The target was a glyoxalase/fosfomycin resistance/dioxygenase domain-containing protein from Rothia.

Target sequence: MAQMNVYLSNHHGTTREAFDFYEKLFGAQRDGLIRYRDMADALKSAGMYKEEWGEKIAHTAIKFDNMTLMGSDVMNEEAPEGAPASFLVYSADSVPDADRVFAALSEGGTVLYPLEMQVWEAYDRCCIDRFGTAWEVMYEGQNL

Starting minibinder sequence: MSNEEIEKLIRALLEVLRKKMSSSDTRSFLLNFGLNISGGNPAEQARLVSAVLRLHEEDQRRRR

Predicted structure:
Amino acid sequence: MAQMNVYLSNHHGTTREAFDFYEKLFGAQRDGLIRYRDMADALKSAGMYKEEWGEKIAHTAIKFDNMTLMGSDVMNEEAPEGAPASFLVYSADSVPDADRVFAALSEGGTVLYPLEMQVWEAYDRCCIDRFGTAWEVMYEGQNL
Amino acid sequence: MSNEEIEKLIRALLEVLRKKMSSSDTRSFLLNFGLNISGGNPAEQARLVSAVLRLHEEDQRRRR
């Protein structure tokens, strides 16, 4: 069955508060909570770690029966012009379904990860649609 | 950031996150992270997304 998942980018540093609220409101099951301090060494090696970001949320999720809502606090305090506010994941039922959906989403948009760059058993493509929404279209089927 | 620096960062993040969350969640995090640090520049977005997905796929194949 095809699924829609969502990744929320929080530009106000309030992901923990928001997801605590969503979890309670919807009765959804929390799935993980990763802080930027949990990846500090990797970020420091790239010159990207700020101590004031240690307690900010790098990743958390809540799971519903038919979707996953994910979120993170954006490290860049200046929301870059044109940066997507949300990131959507469409998990297709089949490769033909994935092809159909990606063709529609990418029309008039920008393809970020074309199919010919993949060596795999699964389908995974990315685009920004003509409305500025970022998409991953994927299919995780069994492979030969 | 240079291509080399980006790849080094993504590999380091993959190592840290492998033990903390699922492969699917790791891919989603790295995609979101890459999109947010690339700004609104489509060429930078494509470069970062391609690196994330390629390196994540390599990491998955290494663990099979």

All structures and binding outcomes described here were predicted, and none was measured.

The first mutant, p.Asn32Ala, was computed to be flat for binding relative to the starting design. Asn32, in the binder's second helix, had rested on target Tyr7 and hydrogen-bonded to target Ser9 and Ser72. Alanine gave up those bonds but lay against target Tyr7 and Phe87, suggesting that nonpolar contact could stand in for them. The starting design remained the running best.

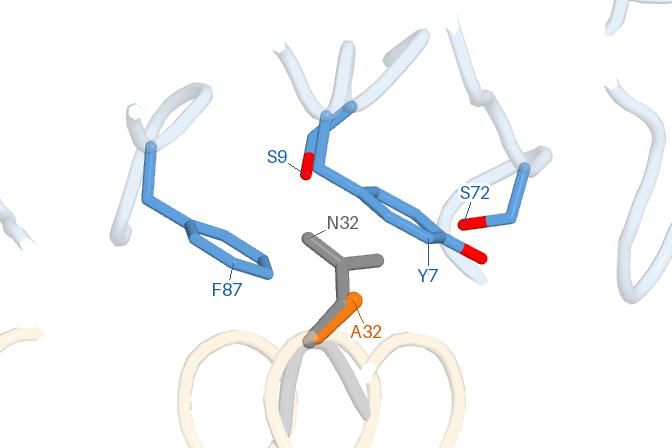
The p.Asn32Ala site with target Tyr7, Ser9, Ser72 and Phe87, showing the old side chain in gray, the new one in orange and target residues in blue. Throughout, dashed lines are the polar contacts of just the one model drawn; some don't hold up in repeat predictions, and the text doesn't count them.

When p.Met21Thr and p.Gln45Ile were introduced together, the predicted verdict for binding was impairment. Binder Met21, in the loop after the first helix, had touched target His59, and Gln45, in the third helix, had touched target Leu112. The mutant could not be placed reliably on the target, so its contacts offered no explanation.

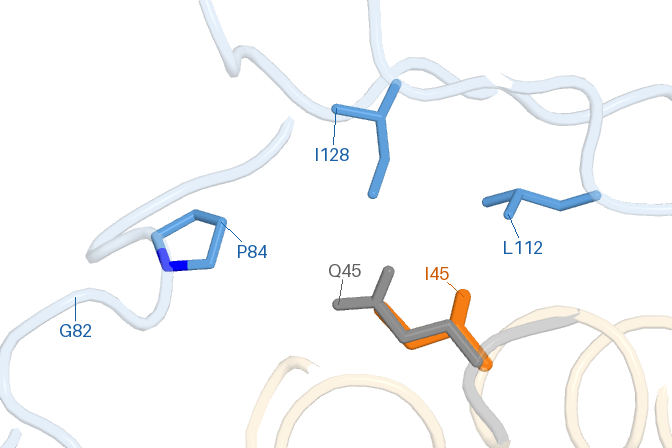
The p.Gln45Ile site with target Gly82, Pro84, Leu112 and Ile128.

Against the target, p.Ser50Leu with p.Glu57Asp made for an essentially unchanged binder in the prediction. Both lay in the third helix. Leucine lost the contact that serine had made with target Tyr113, while neither acidic residue at position 57 engaged the target consistently. The pair was not kept.

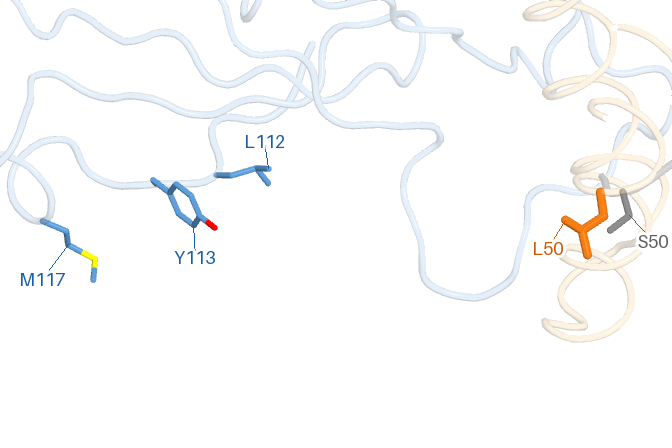
The p.Ser50Leu site with target Leu112, Tyr113 and Met117.

For mutant p.Phe29Trp, predicted affinity was lower than that of the running best. Phe29, in the binder's second helix, had fitted against target Met39 and Ala58. No dependable binding arrangement emerged with tryptophan, possibly because its larger ring did not fit this space.

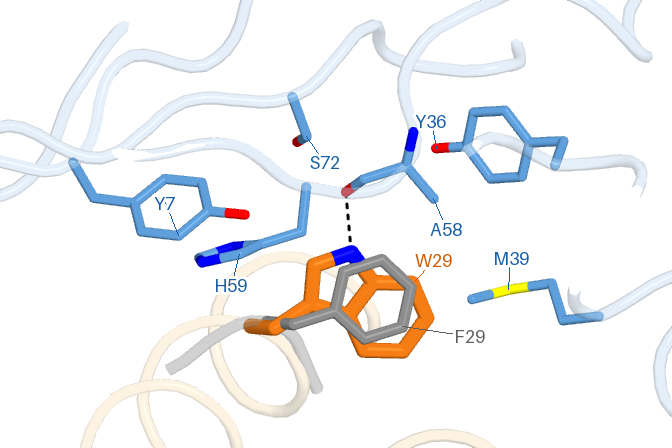
The p.Phe29Trp site with target Tyr7, Met39, Ala58 and His59.

Compared with the running best, p.Asp25Gln was computed to be positive for binding. Asp25, in the binder's second helix, had touched target His59 while holding its negative charge near target Asp31. Glutamine hydrogen-bonded to both and also reached target Met70. Replacing a repulsive charge with a neutral amide probably explained the gain, and this mutant became the running best.

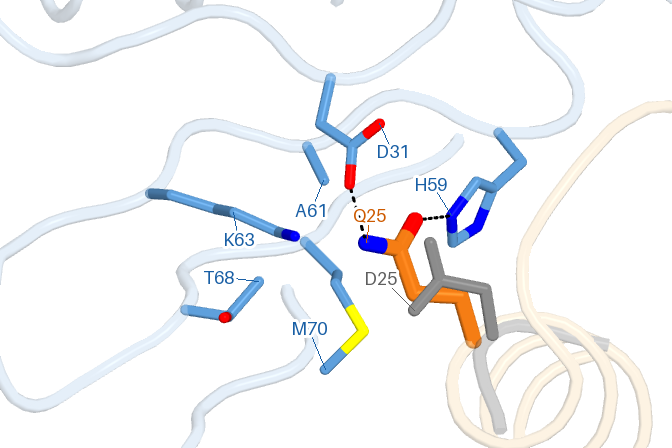
The p.Asp25Gln site with target Asp31, His59 and Met70.

With p.Ala12Trp and p.Phe29Met introduced, the predicted verdict for binding was no real change. In the first helix, tryptophan extended alanine's contact with target Ala42 to Asp41 and Ser45. Methionine preserved the packing against target Met39 and Ala58, suggesting that a flexible hydrophobic chain could replace the phenyl ring. Binder Val16 lost touch with target Met39, and neither mutation was retained.

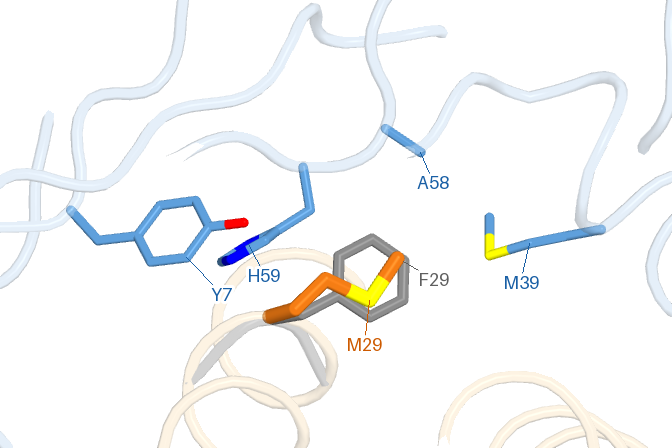
The p.Phe29Met site with target Tyr7, Met39, Ala58 and His59.

The combination of p.Phe33Tyr and p.Ile37Asn made for a worse predicted binder. In the second helix, Phe33 had covered target Leu43 and Met48, and binder Ile37 had also met Met48. Both mutations brought polar groups to this hydrophobic patch, a plausible cost, although the modelled complex was too uncertain to show it.

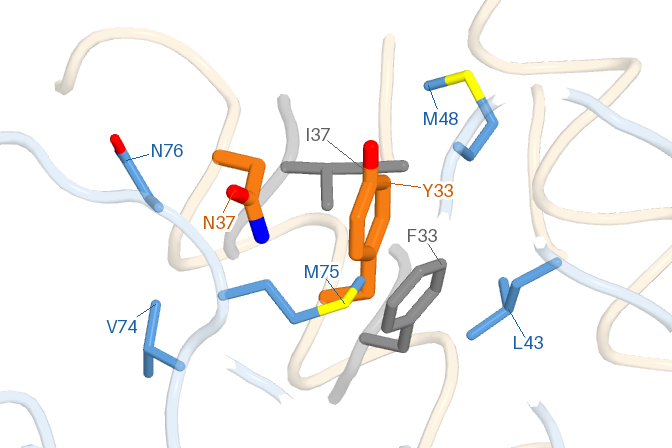
The p.Phe33Tyr and p.Ile37Asn sites with target Leu43, Met48 and Val74.

For p.Phe33Glu alone, modelled affinity fell below that of the running best. Glutamate formed a hydrogen bond to target Tyr36 but abandoned target Leu43 and Met48, and binder Ile37 also parted from Met48. The new bond apparently could not repay the loss of hydrophobic packing.

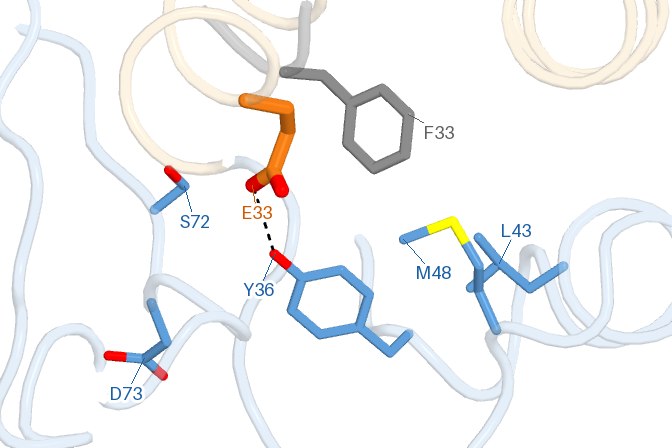
The p.Phe33Glu site with target Tyr36, Leu43 and Met48.

Relative to the running best, p.Asn36Trp with p.Leu53Arg was computed to be negative for binding. Asn36, in the binder's second helix, had hydrogen-bonded to target Ser9 and touched Val74. Tryptophan kept these partners and added target His11, Asn76 and Ala83. In the third helix, arginine reached target Trp120 and Tyr123, whereas leucine had no consistent partner in the running best. The binder shifted on the target, so the larger side chains may have gained contacts at the expense of overall fit.

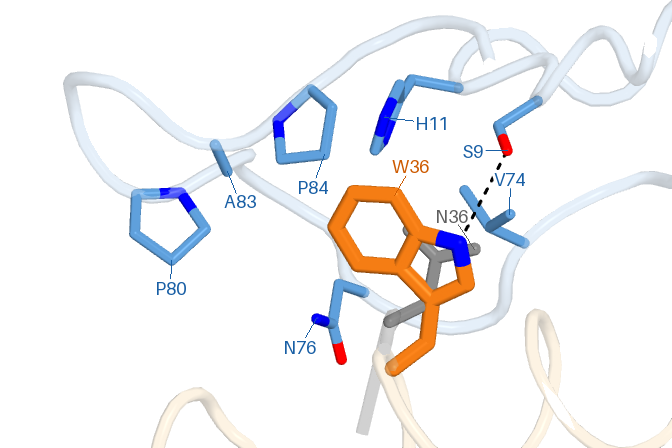
The p.Asn36Trp site with target Ser9, His11, Val74 and Asn76.

When p.Ala12Val and p.Asn32Arg were introduced, binding was predicted to be impaired. Valine stayed against target Ala42, while arginine exchanged the hydrogen bonds to target Ser9 and Ser72 for a salt bridge with Glu136 and contact with Phe87. The binder moved, and its Gln25 lost the bond to target His59. Since alanine had been tolerated at position 32, arginine's bulk or charge seemed a likelier problem than the missing serine bonds, though it was not tested alone.

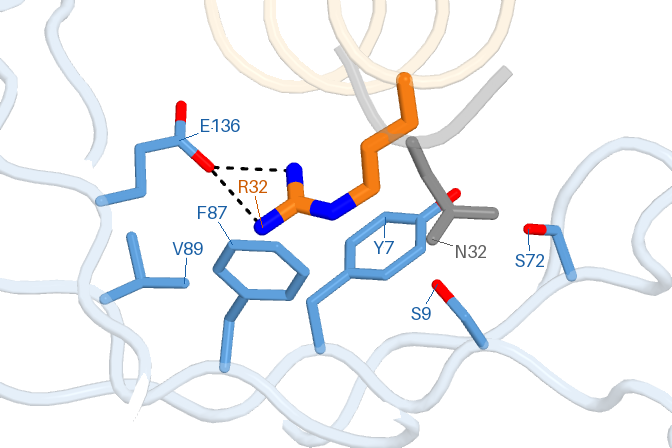
The p.Asn32Arg site with target Tyr7, Ser9, Phe87 and Glu136.

Against the target, p.Asn36Gln with p.Pro42Arg made for a better predicted binder. Glutamine, one methylene longer than asparagine, retained target Ser9 and Val74 and added a hydrogen bond to the backbone of Pro84. In the third helix, where proline had made no lasting contact, arginine bonded to the backbone of target Gly82 and lay along Thr110 and Ile128. Greater reach at either position may have helped, and both mutations entered the running best.

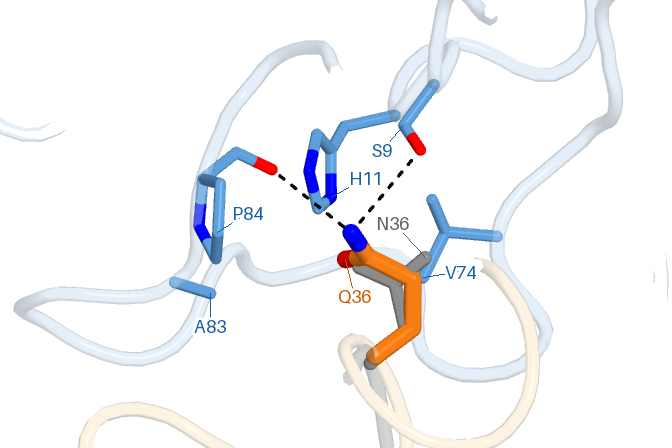
The p.Asn36Gln site with target Ser9, Val74 and Pro84.

For the mutant carrying p.Ala46Arg and p.Glu57Arg, expected affinity was similar to that of the running best. In the binder's third helix, Arg46 kept alanine's contact with target Leu112 and bonded to the backbone of target Val111. Binder Arg57 removed a negative charge near target Glu121 but only grazed the surface. Meanwhile, binder Arg27 lost its salt bridge to target Glu140, perhaps offsetting these gains. The pair was set aside.

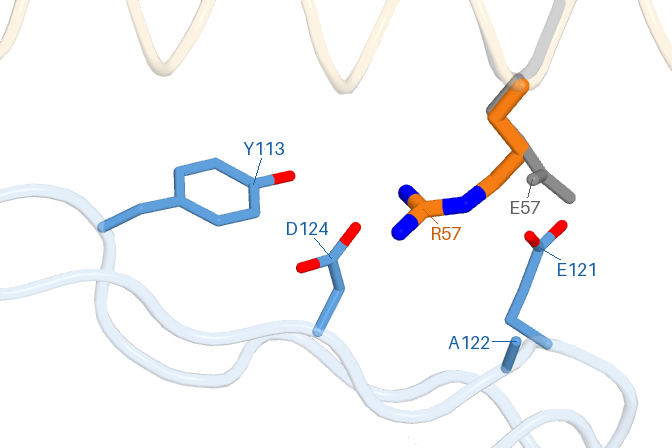
The p.Glu57Arg site with target Tyr113, Glu121, Ala122 and Asp124.

Compared with the running best, p.Ser28Leu with p.Gly40Tyr was computed to be strongly negative for binding. Ser28, in the binder's second helix, had sat against target Tyr7 and Met70, and leucine extended to Val89 as well. In the following loop, tyrosine leaned on target Pro80, which glycine had only brushed. Binder Gln36 and Arg42 lost their hydrogen bonds to the target, suggesting that added bulk at either site, or lost glycine flexibility, disturbed the fit.

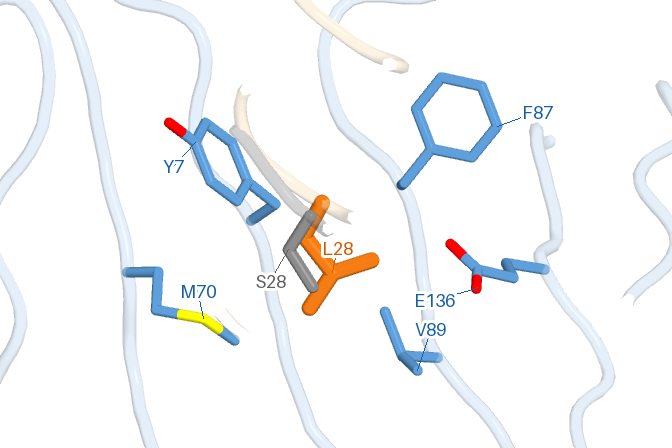
The p.Ser28Leu site with target Tyr7, Met70 and Val89.

With p.Lys20Ile and p.Ser50Asn introduced, the predicted verdict for binding was impairment. Position 20, in the first helix, still touched target Ile34, and position 50 still touched target Tyr113, so local contacts did not explain the result. Elsewhere, new hydrogen bonds appeared, but binder Arg27 lost its salt bridge to target Glu136 and some packing on target Met39 and Met48 disappeared.

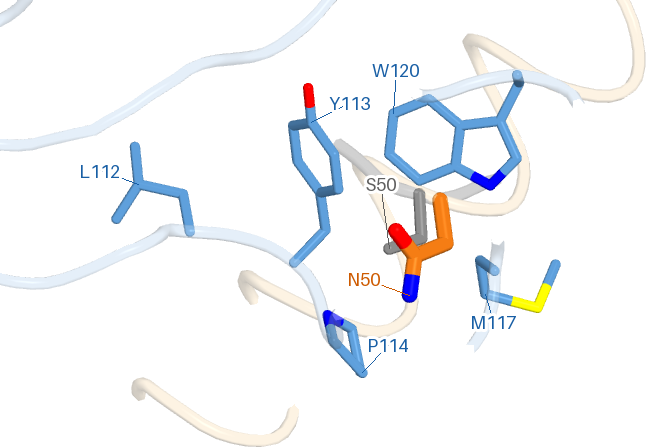
The p.Ser50Asn site with target Leu112, Tyr113 and Pro114.

Together, p.Leu31Phe and p.Arg42Gln made for a binder predicted to be about unchanged. Leu31, in the binder's second helix, had contacted target Phe87 and Glu136, and phenylalanine also reached Leu112, Cys126 and Trp135. Glutamine surrendered the contacts of binder Arg42, and binder Arg27 disengaged from target Glu136 and Met138. Gains and losses may have cancelled, and the running best stood.

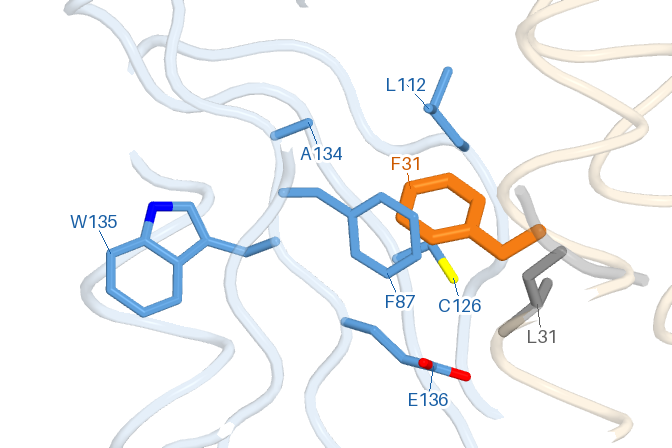
The p.Leu31Phe site with target Phe87, Leu112, Cys126 and Glu136.

For p.Leu31Asn with p.Gln36Trp, predicted affinity was far lower than that of the running best. Asparagine hydrogen-bonded to target Asp124 and Glu136 but left Phe87, while tryptophan kept the bond to target Ser9 and lost that to the Pro84 backbone. Binder Leu35 also left target Phe87, and binder Arg27 lost target Glu136 and Met138. Uncovering Phe87 and crowding position 36 were both plausible causes, which this mutant could not separate.

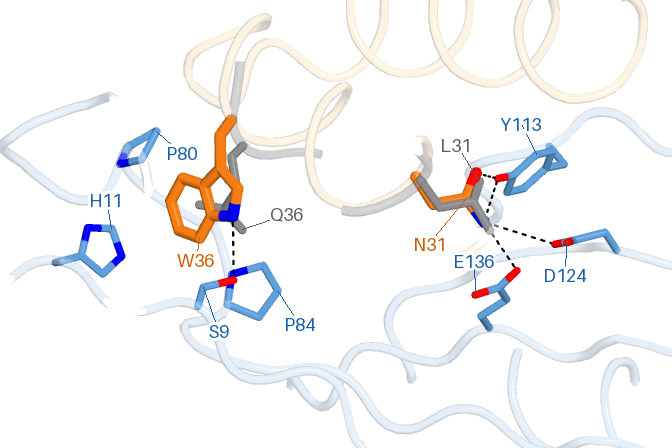
The p.Gln36Trp and p.Leu31Asn sites with target Ser9, Pro84, Asp124 and Glu136.

Relative to the running best, p.Met21Leu with p.Leu31Ile was computed to be positive for binding. Leucine added target Ile34 to methionine's contact with His59, and isoleucine retained target Phe87 and Glu136. Binder Gly40 and Ser50 gained hydrogen bonds to the target backbone at Glu81 and Leu112, respectively, although other contacts lapsed, including the bond from binder Arg42 to target Gly82. Reshaping the hydrophobic side chains may have seated the binder better, and both mutations were kept.

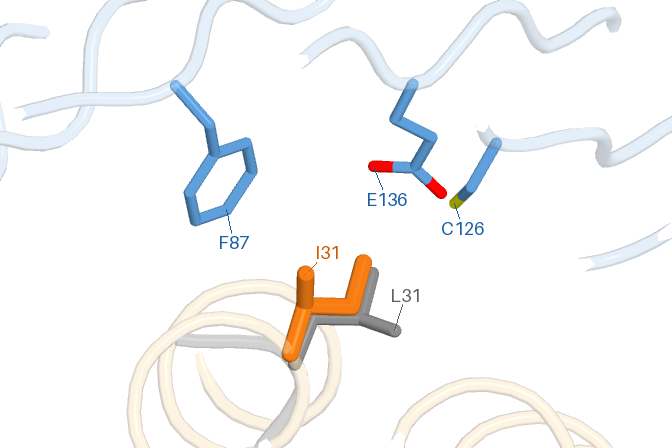
The p.Leu31Ile site with target Phe87, Cys126 and Glu136.

The best design overall therefore carried p.Met21Leu, p.Asp25Gln, p.Leu31Ile, p.Asn36Gln and p.Pro42Arg. It was predicted to bind far better than the starting design, and its interface was modelled with confidence.

Final sequence: MSNEEIEKLIRALLEVLRKKLSSSQTRSFLINFGLQISGGNRAEQARLVSAVLRLHEEDQRRRR

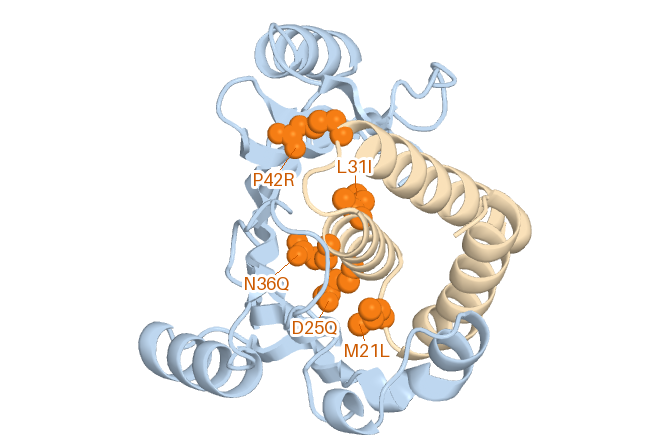
The final complex, with the target in pale blue, the binder in pale orange and side chains that differ from the start as orange spheres.

Taken together, the predictions favored an interface built on the binder's second helix, flanked by hydrophobic contacts from the first helix around target Met39 and Ala42 and from the third around target Leu112 and Tyr113. They favored phenylalanine at binder position 33 against target Leu43, phenylalanine or possibly methionine at 29 against target Met39, and a hydrophobic residue at 31 against target Phe87. The clearest polar preference was neutral glutamine over aspartate at 25, beside target Asp31. Binder Leu21 with Ile31, and Gln36 with Arg42, were supported only as pairs. Binder Arg27 was never mutated, but its salt bridges to target Asp124, Glu136 and Glu140 appeared worth preserving.

The predictions disfavored glutamate at binder position 33 and tryptophan at 29. Less directly, paired mutations argued for keeping positions 28 and 40 small and 37 hydrophobic, and for avoiding asparagine at 31, arginine at 32 and tryptophan at 36. Extra contacts alone were a poor guide: the favored designs kept the target's hydrophobic patches covered and placed hydrogen-bonding groups within easy reach of its side chains and backbone.